# Editing a minibinder against human FCHO1

F-BAR domain only protein 1 (FCHO1) is a human protein that helps initiate clathrin-mediated endocytosis. The site considered here is a mostly helical surface that mixes hydrophobic, polar and charged side chains.

Target sequence: MSYFGEHFWGEKNHGFEVLYHSVKQGPISTKELADFIRERATIEETYSKAMAKLSKLASNGTPMGTFAPLWEVFRVSSDKLALCHLELTRKLQDLIKDVLRYGEEQLKTHKKCKEEVVSTLDAVQVLSGVSQLLPKSRENYLNRCMDQERLRRESTSQKEMDKAETKTKKAAESLRRSVEKYNSARADFEQKMLDSALRFQAMEETHLRHMKALLGSYAHSVEDTHVQIGQVHEEFKQNIENVSVEML

The starting minibinder, 80 residues long: SPDKITELKNLIRKLEDILNQAREGNPRTLWDALRKVAELEHLILDALEQTGDEDAIFKALDALYQAIRAVSELRDKLNG

Computed backbone of the complex, before any changes:
């Protein structure tokens, strides 16, 4: 007896309720990731523009004499740094498109999930209605059985016995139909509860997988830029050493 | 509400006790258990209808599911 109710229901921390609440947080977290990356791209663009402006101002200065070649090395390095940050801006802008595309697919899945939850709750209403009728049918059948036994013990006419038998048969048929409706409503309820729980689990796994991939892309883009910045710095140091004091 | 959830847990505990006694007993005990199950099922449905909190509704679904399962087991015993 491995019912989904014992596996997914009971305590707040392990039930359907916990999964559904967690699922509802998914689109919120996707939007927050996009907003974060957008702000980071703005930071990188601002840095890039500020560094490019600084390099242009250095170009507009007119250093005289022997310092000019070294100043040019400094200016070129500053330009290359600005370009590194501009490239990161572009990579982050492209990543935002990926986050938003995932968000659109996520919203479609969540719409289907909402419809399924509504359907599951509707199945509770159907089951509740049928369950209210079952005890009445059961009691009526038991009462007709007791009436029939009482009349048998009282040496009753055959006509009275036939009437009691007919009432018992009708009550038995009504009870049987109520049990059939109950079983059908219960089976539908159980199936919809299982389907909803499995959907919630799949949605959470998909969300985590996509968020890990998107954060991984973010981390990789930042790492690549930091490597490029390091290369610009090494080149700058080499170019400083290559300017000879004897070039006077 | 917390009071209704506690009431549901108590009703389910009483139902489990009745079913355990019925599984050990004669056919008359099974019919008495069916009457008690029907009464407890009705009280669980009433508690479910009185809650408007989505979280409380899902807890009541678990209690109702356990009550439904107990009724099904008793029906199966009566049908043989």
């Amino acid at each position: 007896m491995s019912y989904f109710g014992e596996h997914f229901w009971g305590e707040k921390n392990h039930g359907f309720e916990v999964l559904y609440h967690s699922v509802k947080q998914g689109p919120i977290s996707t939007k927050e990731l996009a907003d974060f990356i957008r702000e980071r791209a703005t930071i990188e663009e601002t840095y890039s523009k500020a560094m490019a402006k600084l390099s242009k101002l250095a170009s507009n200065g007119t250093p005289m004499g022997t310092f000019a070649p070294l100043w040019e090395v400094f200016r070129v390095s500053s330009d290359k740094l600005a370009l590194c940050h501009l490239e990161l801006t572009r990579k982050l802008q492209d990543l935002i498109k990926d986050v938003l595309r995932y968000g659109e697919e996520q919203l479609k899945t969540h719409k289907k999930c909402k419809e399924e939850v509504v359907s599951t709750l509707d199945a509770v209403q159907v089951l509740s209605g049928v369950s209210q009728l079952l005890p009445k049918s059961r009691e009526n059948y038991l009462n007709r059985c007791m009436d029939q036994e009482r009349l048998r013990r009282e040496s009753t006419s055959q006509k009275e016995m036939d009437k009691a038998e007919t009432k018992t048969k009708k009550a038995a048929e009504s009870l049987r139909r109520s049990v059939e409706k109950y079983n059908s409503a219960r089976a539908d309820f159980e199936q919809k509860m299982l389907d909803s729980a499995l959907r919630f689990q799949a949605m959470e796994e998909t969300h985590l997988r996509h968020m890990k991939a998107l954060l991984g892309s973010y981390a990789h883009s930042v790492e690549d830029t930091h490597v490029q910045i390091g290369q610009v710095h090494e080149e700058f140091k080499q170019n400083i050493e290559n300017v000879s004091v004897e070039m006077l | 509400s917390p009071d209704k959830i506690t009431e549901l847990k108590n009703l389910i505990r009483k139902l489990e006790d009745i079913l355990n006694q019925a599984r050990e007993g004669n056919p008359r005990t099974l019919w008495d258990a069916l009457r008690k199950v029907a009464e407890l099922e009705h009280l669980i449905l009433d508690a479910l209808e009185q809650t408007g909190d989505e979280d409380a509704i899902f807890k009541a679904l678990d209690a109702l599911y356990q009550a439904i399962r107990a009724v099904s087991e008793l029906r199966d015993k009566l049908n043989g």

Every structure here, and every verdict on whether binding rises, falls or holds, is computed rather than measured. Each mutant is built from the best design so far, called the parent, and compared with it.

## E41M + Y65F + S72E

This mutant ranks just as poorly as the starting design, which remains the parent. The edits remove a charge from the binder's second helix, while its third loses a hydroxyl at position 65 and gains a charge at 72. Neither design docks convincingly, so there are no dependable contacts to compare.

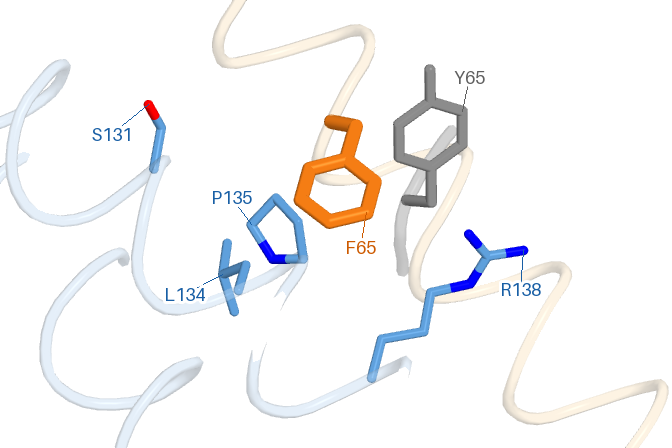
Y65F near target Ser131, Leu134, Pro135 and Arg138, with the parent overlaid on the mutant's pose, the old side chain gray, the new one orange and target residues blue. Dashes in these pictures mark polar contacts in a single prediction; the text follows the consensus of the predictions, so the two can differ.

## H42E + Y65F

Pairing H42E with Y65F leaves the ranking equally low. A new acid on helix 2 and a less polar ring on helix 3 still give no reliable placement on the target.

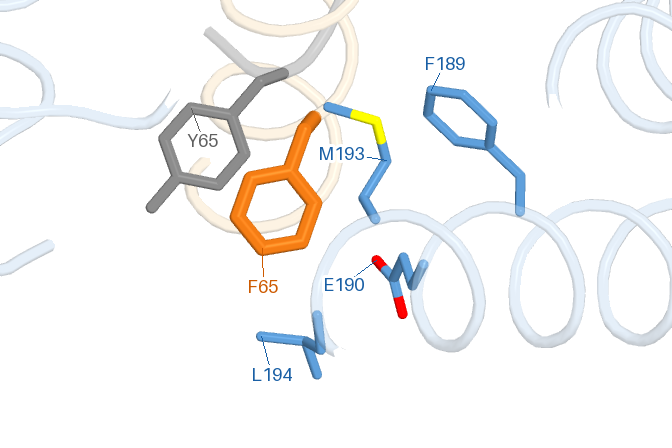
Y65F in an overlay on the mutant's pose, beside target Phe189, Glu190, Met193 and Leu194.

## L45I

L45I comes out no better than its poorly ranked parent. Isoleucine keeps leucine's size and hydrophobicity but branches closer to the backbone, and with this edit alone the binder's position stays uncertain.

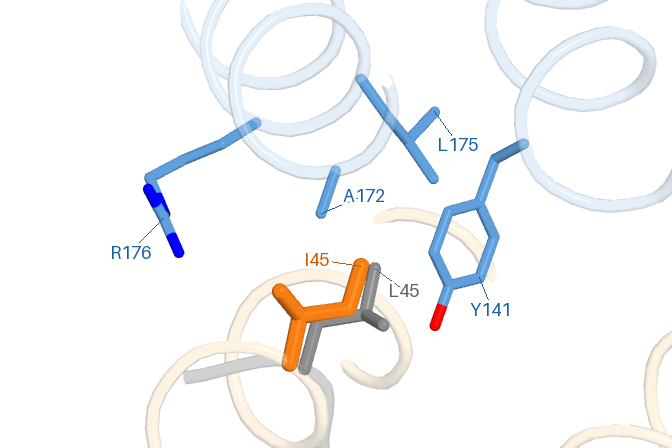
L45I, old and new binders superimposed, near target Tyr141, Ala172, Leu175 and Arg176.

## L45I + F58M

Together, L45I and F58M also tie with the starting design. Exchanging a rigid ring on helix 3 for flexible methionine yields no trustworthy complex, and neither edit is kept.

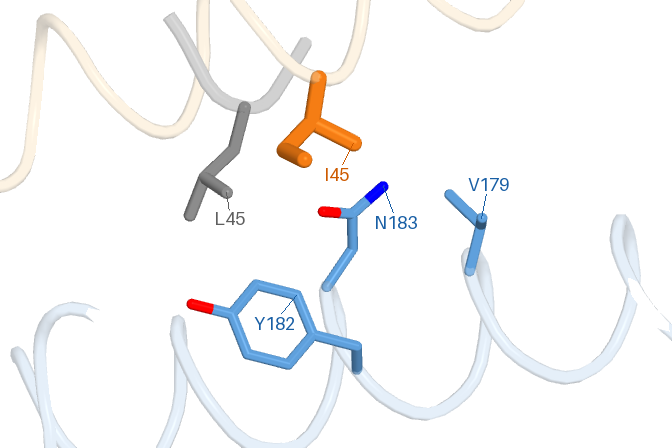
An overlay at L45I, with target Val179, Tyr182 and Asn183.

## E41M + L45I + L48A + Y65F

These edits bring a large predicted gain, and the mutant becomes the parent. Where the start had no settled interface, binder Met41 now lies against target Leu127 and Ser128, and Ile45 against Leu121 and Val124. On helix 3, Phe65 nestles among target Trp9, Phe189, Glu190 and Met193. Binder Ala48 makes no lasting contact.

A plausible reading is that shedding a charge and a hydroxyl lets both helices meet hydrophobic patches. No single edit can take the credit, though: three appeared in earlier mutants without helping, and L48A is untested alone.

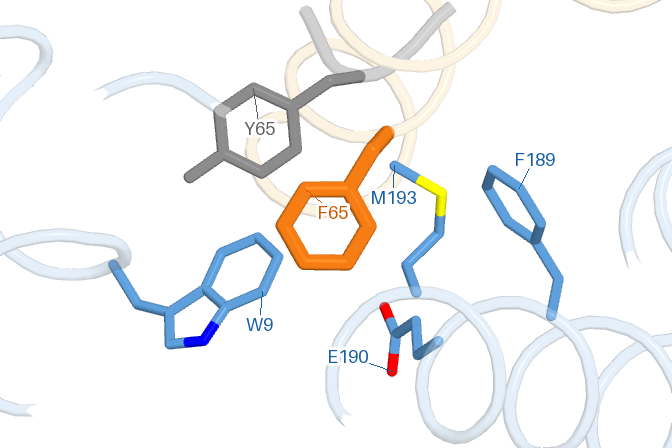
Y65F among target Trp9, Phe189, Glu190 and Met193, with the old binder laid over the new pose.

## F58M + F65Y

With F58M and F65Y, the design ranks far lower and is set aside. In the parent, binder Phe58 rests on target Phe16, Tyr20, Val117 and Phe200, while Phe65 covers the patch around Phe189. The mutant no longer docks reliably. Burying tyrosine's hydroxyl may be costly, but this comparison cannot separate the two edits.

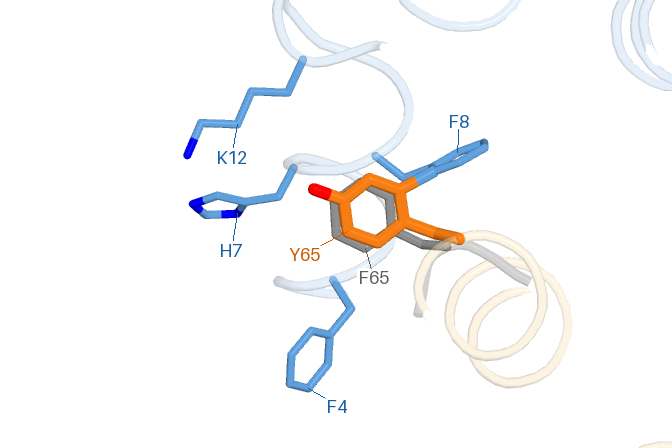
F65Y in an overlay on the mutant's pose, near target Phe4, His7, Phe8 and Lys12.

## M41E + F58M + F65Y

This combination produces a large predicted loss, so the parent stands. Both phenylalanines change again, and a charge replaces the methionine that met target Leu127 and Ser128. No credible complex remains, but the other two edits already cause that, leaving the cost of M41E unknown.

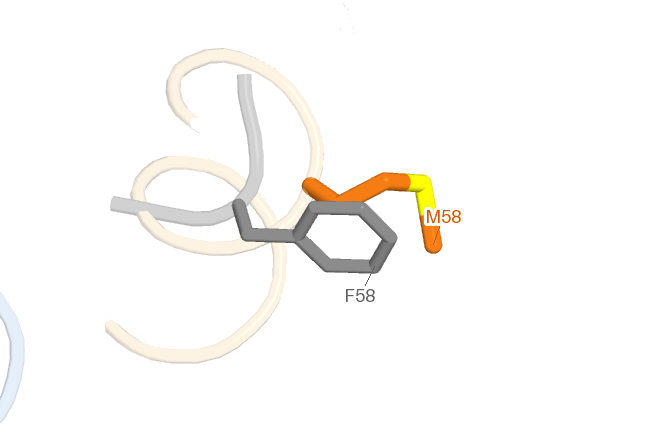
F58M with the binders superimposed and no target residue near enough to draw.

## R28E + L34F + R35E

The mutant comes out ahead in the prediction, and all three edits carry forward. Binder Arg28 had no stable partner, whereas Glu28 forms a salt bridge with target Arg138. Leu34 touched target Leu134 and Tyr182, and the larger Phe34 also reaches Ser131 and Pro135. Position 35 leans on Pro135 before and after.

Broader packing and less positive charge near Arg138 could both contribute. The gain comes despite lost contacts elsewhere, including the salt bridge from binder Lys59 to target Glu17.

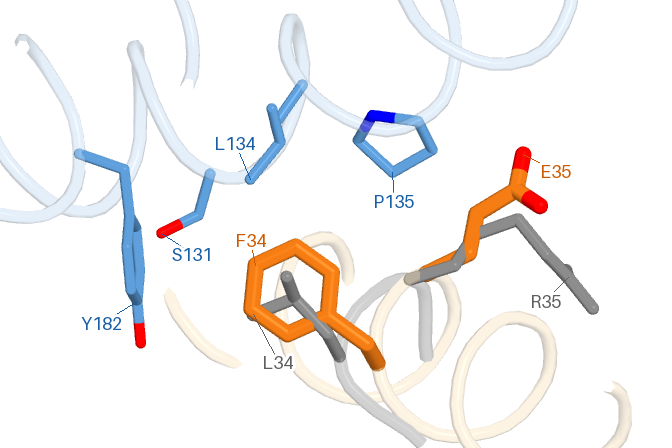
L34F and R35E beside target Ser131, Leu134, Pro135 and Tyr182.

## E49L

E49L ranks about level with the parent and is not kept. Binder Glu49 only grazed target Leu121 and Gln125, while leucine settles against Leu121. The Lys59 salt bridge returns, but the Glu28 bridge disappears, so the changes may offset one another.

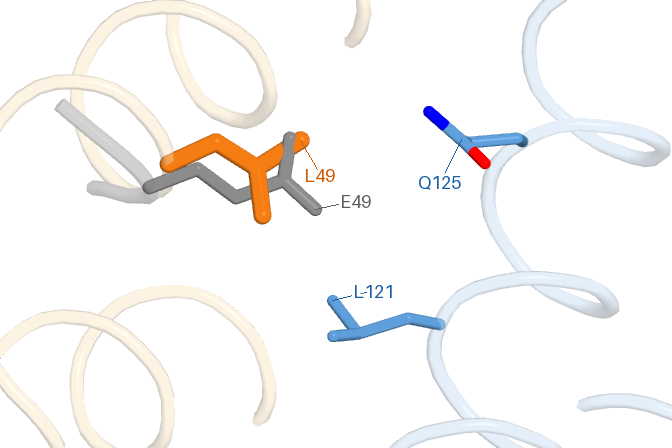
E49L next to target Leu121 and Gln125.

## H42E

Predicted binding is essentially unchanged by H42E, and the parent stays. Histidine and glutamate both merely brush target Gln125, Ser128 and Gln132, which suggests that this polar stretch accepts either.

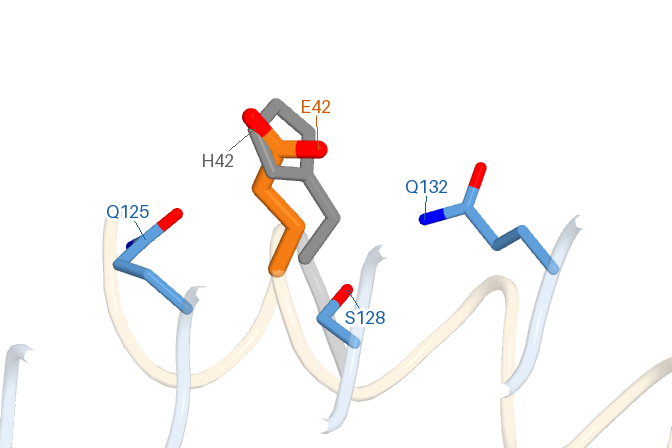
H42E facing target Gln125, Ser128 and Gln132.

## I45E

I45E is predicted to diminish binding and is dropped. Binder Ile45 sat against target Val124 and Gln125. Glutamate keeps Gln125 and hydrogen-bonds to Ser128, but gives up Val124, and the binder's Glu28 salt bridge goes too. The new hydrogen bond probably cannot repay the cost of putting a charge beside a hydrophobic patch.

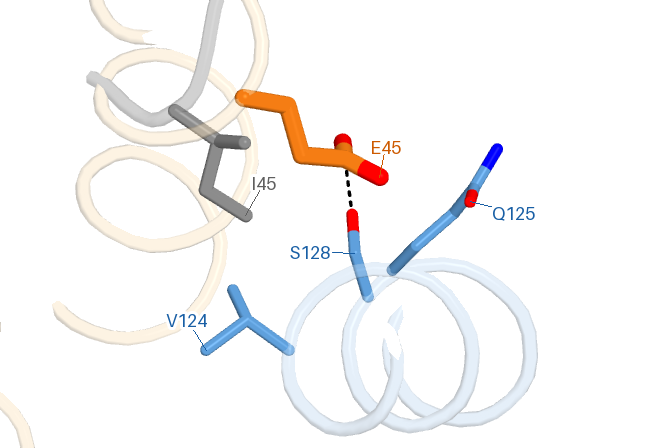
I45E with target Val124, Gln125 and Ser128.

## S72E

S72E finishes roughly even with the parent, which is retained. Binder Ser72 scarcely reached target Arg186, whereas glutamate lies along it, forms a salt bridge and hydrogen-bonds to Tyr182. These attractive contacts do not explain the flat result.

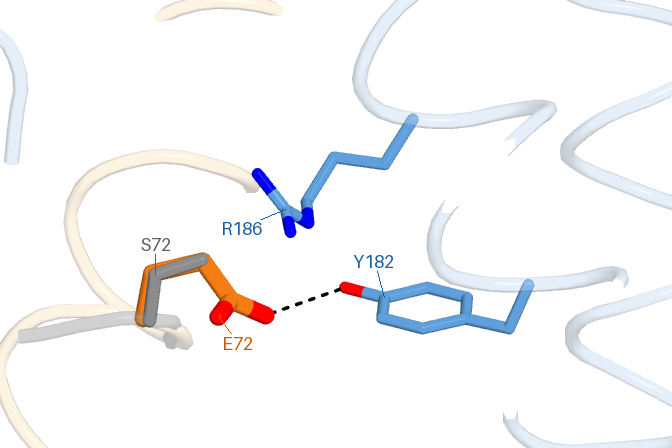
S72E alongside target Tyr182 and Arg186.

## H42E + F58M

This pair ranks slightly higher and gives the new parent. Where binder His42 made only glancing contact, Glu42 hydrogen-bonds to target Gln132. Met58 keeps the old ring's contacts with target Phe16, Tyr20 and Val117, losing Phe200.

Since H42E alone was neutral, the small gain seems to need F58M, by itself or in combination. Methionine's acceptability here also points toward F65Y as the cause of the earlier large losses, although the parent has changed since.

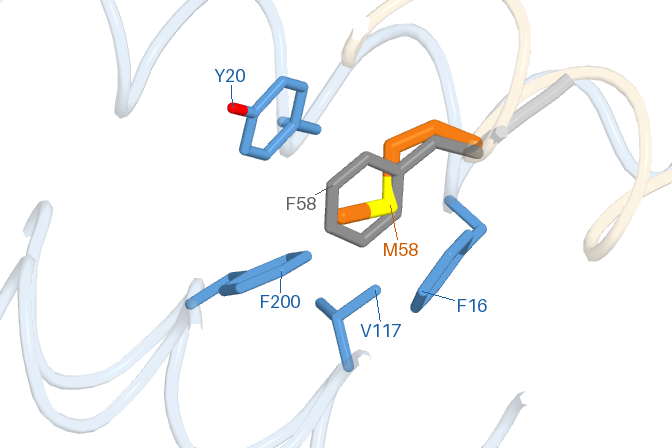
F58M with target Phe16, Tyr20, Val117 and Phe200.

## W31D + E49L + N79E

These edits come out behind in the prediction and are discarded. Binder Trp31 lay across target Leu134 and Arg138, while the much smaller aspartate offers only a salt bridge to Arg138. Neighboring Phe34 loses its hold on target Ser131, Leu134 and Pro135. Leu49 firms up a faint contact with target Leu121, and position 79 has no steady partner either way.

E49L was neutral in an earlier parent, so removing the tryptophan is the likeliest cause, though no mutant isolates it.

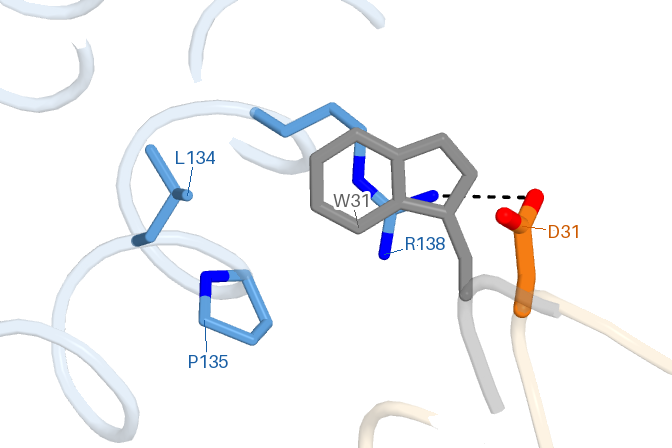
W31D near target Leu134, Pro135 and Arg138.

## The resulting design

The best design is the H42E + F58M mutant, which ranks far above the start and has a confidently predicted interface. Altogether it carries R28E + L34F + R35E + E41M + H42E + L45I + L48A + F58M + Y65F.

Final sequence: SPDKITELKNLIRKLEDILNQAREGNPETLWDAFEKVAELMELIIDAAEQTGDEDAIMKALDALFQAIRAVSELRDKLNG

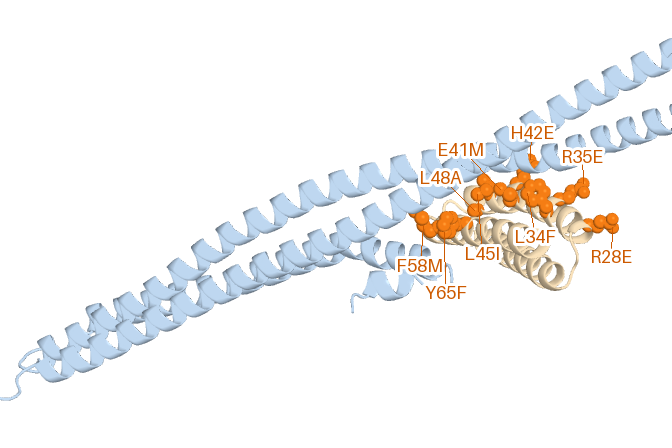
The whole final complex, with the target pale blue, the binder pale orange and side chains that differ from the start as orange spheres.

## What FCHO1 wants from a binder

The predictions favor a hydrophobic face spread over two binder helices. On helix 2, that means aromatics at 31 and 34 near target Leu134, methionine at 41 against Leu127, and isoleucine at 45 against Leu121 and Val124. On helix 3, it means methionine or phenylalanine at 58 beside target Phe16 and Tyr20, and phenylalanine at 65 against Phe189 and Met193, supported by binder Ile57, Leu61 and Ile68. A small alanine at 48 accompanies this arrangement, though its role is unresolved.

Around that face, the higher-ranked designs carry glutamates at 28, 35 and 42, but extra contacts at 49 or 72 bring no clear predicted benefit. The predictions argue against an acid at 45 and, less directly, against tyrosine at 65 or aspartate at 31. They favor keeping the hydrophobic packing intact, even when a polar replacement offers a new hydrogen bond or salt bridge.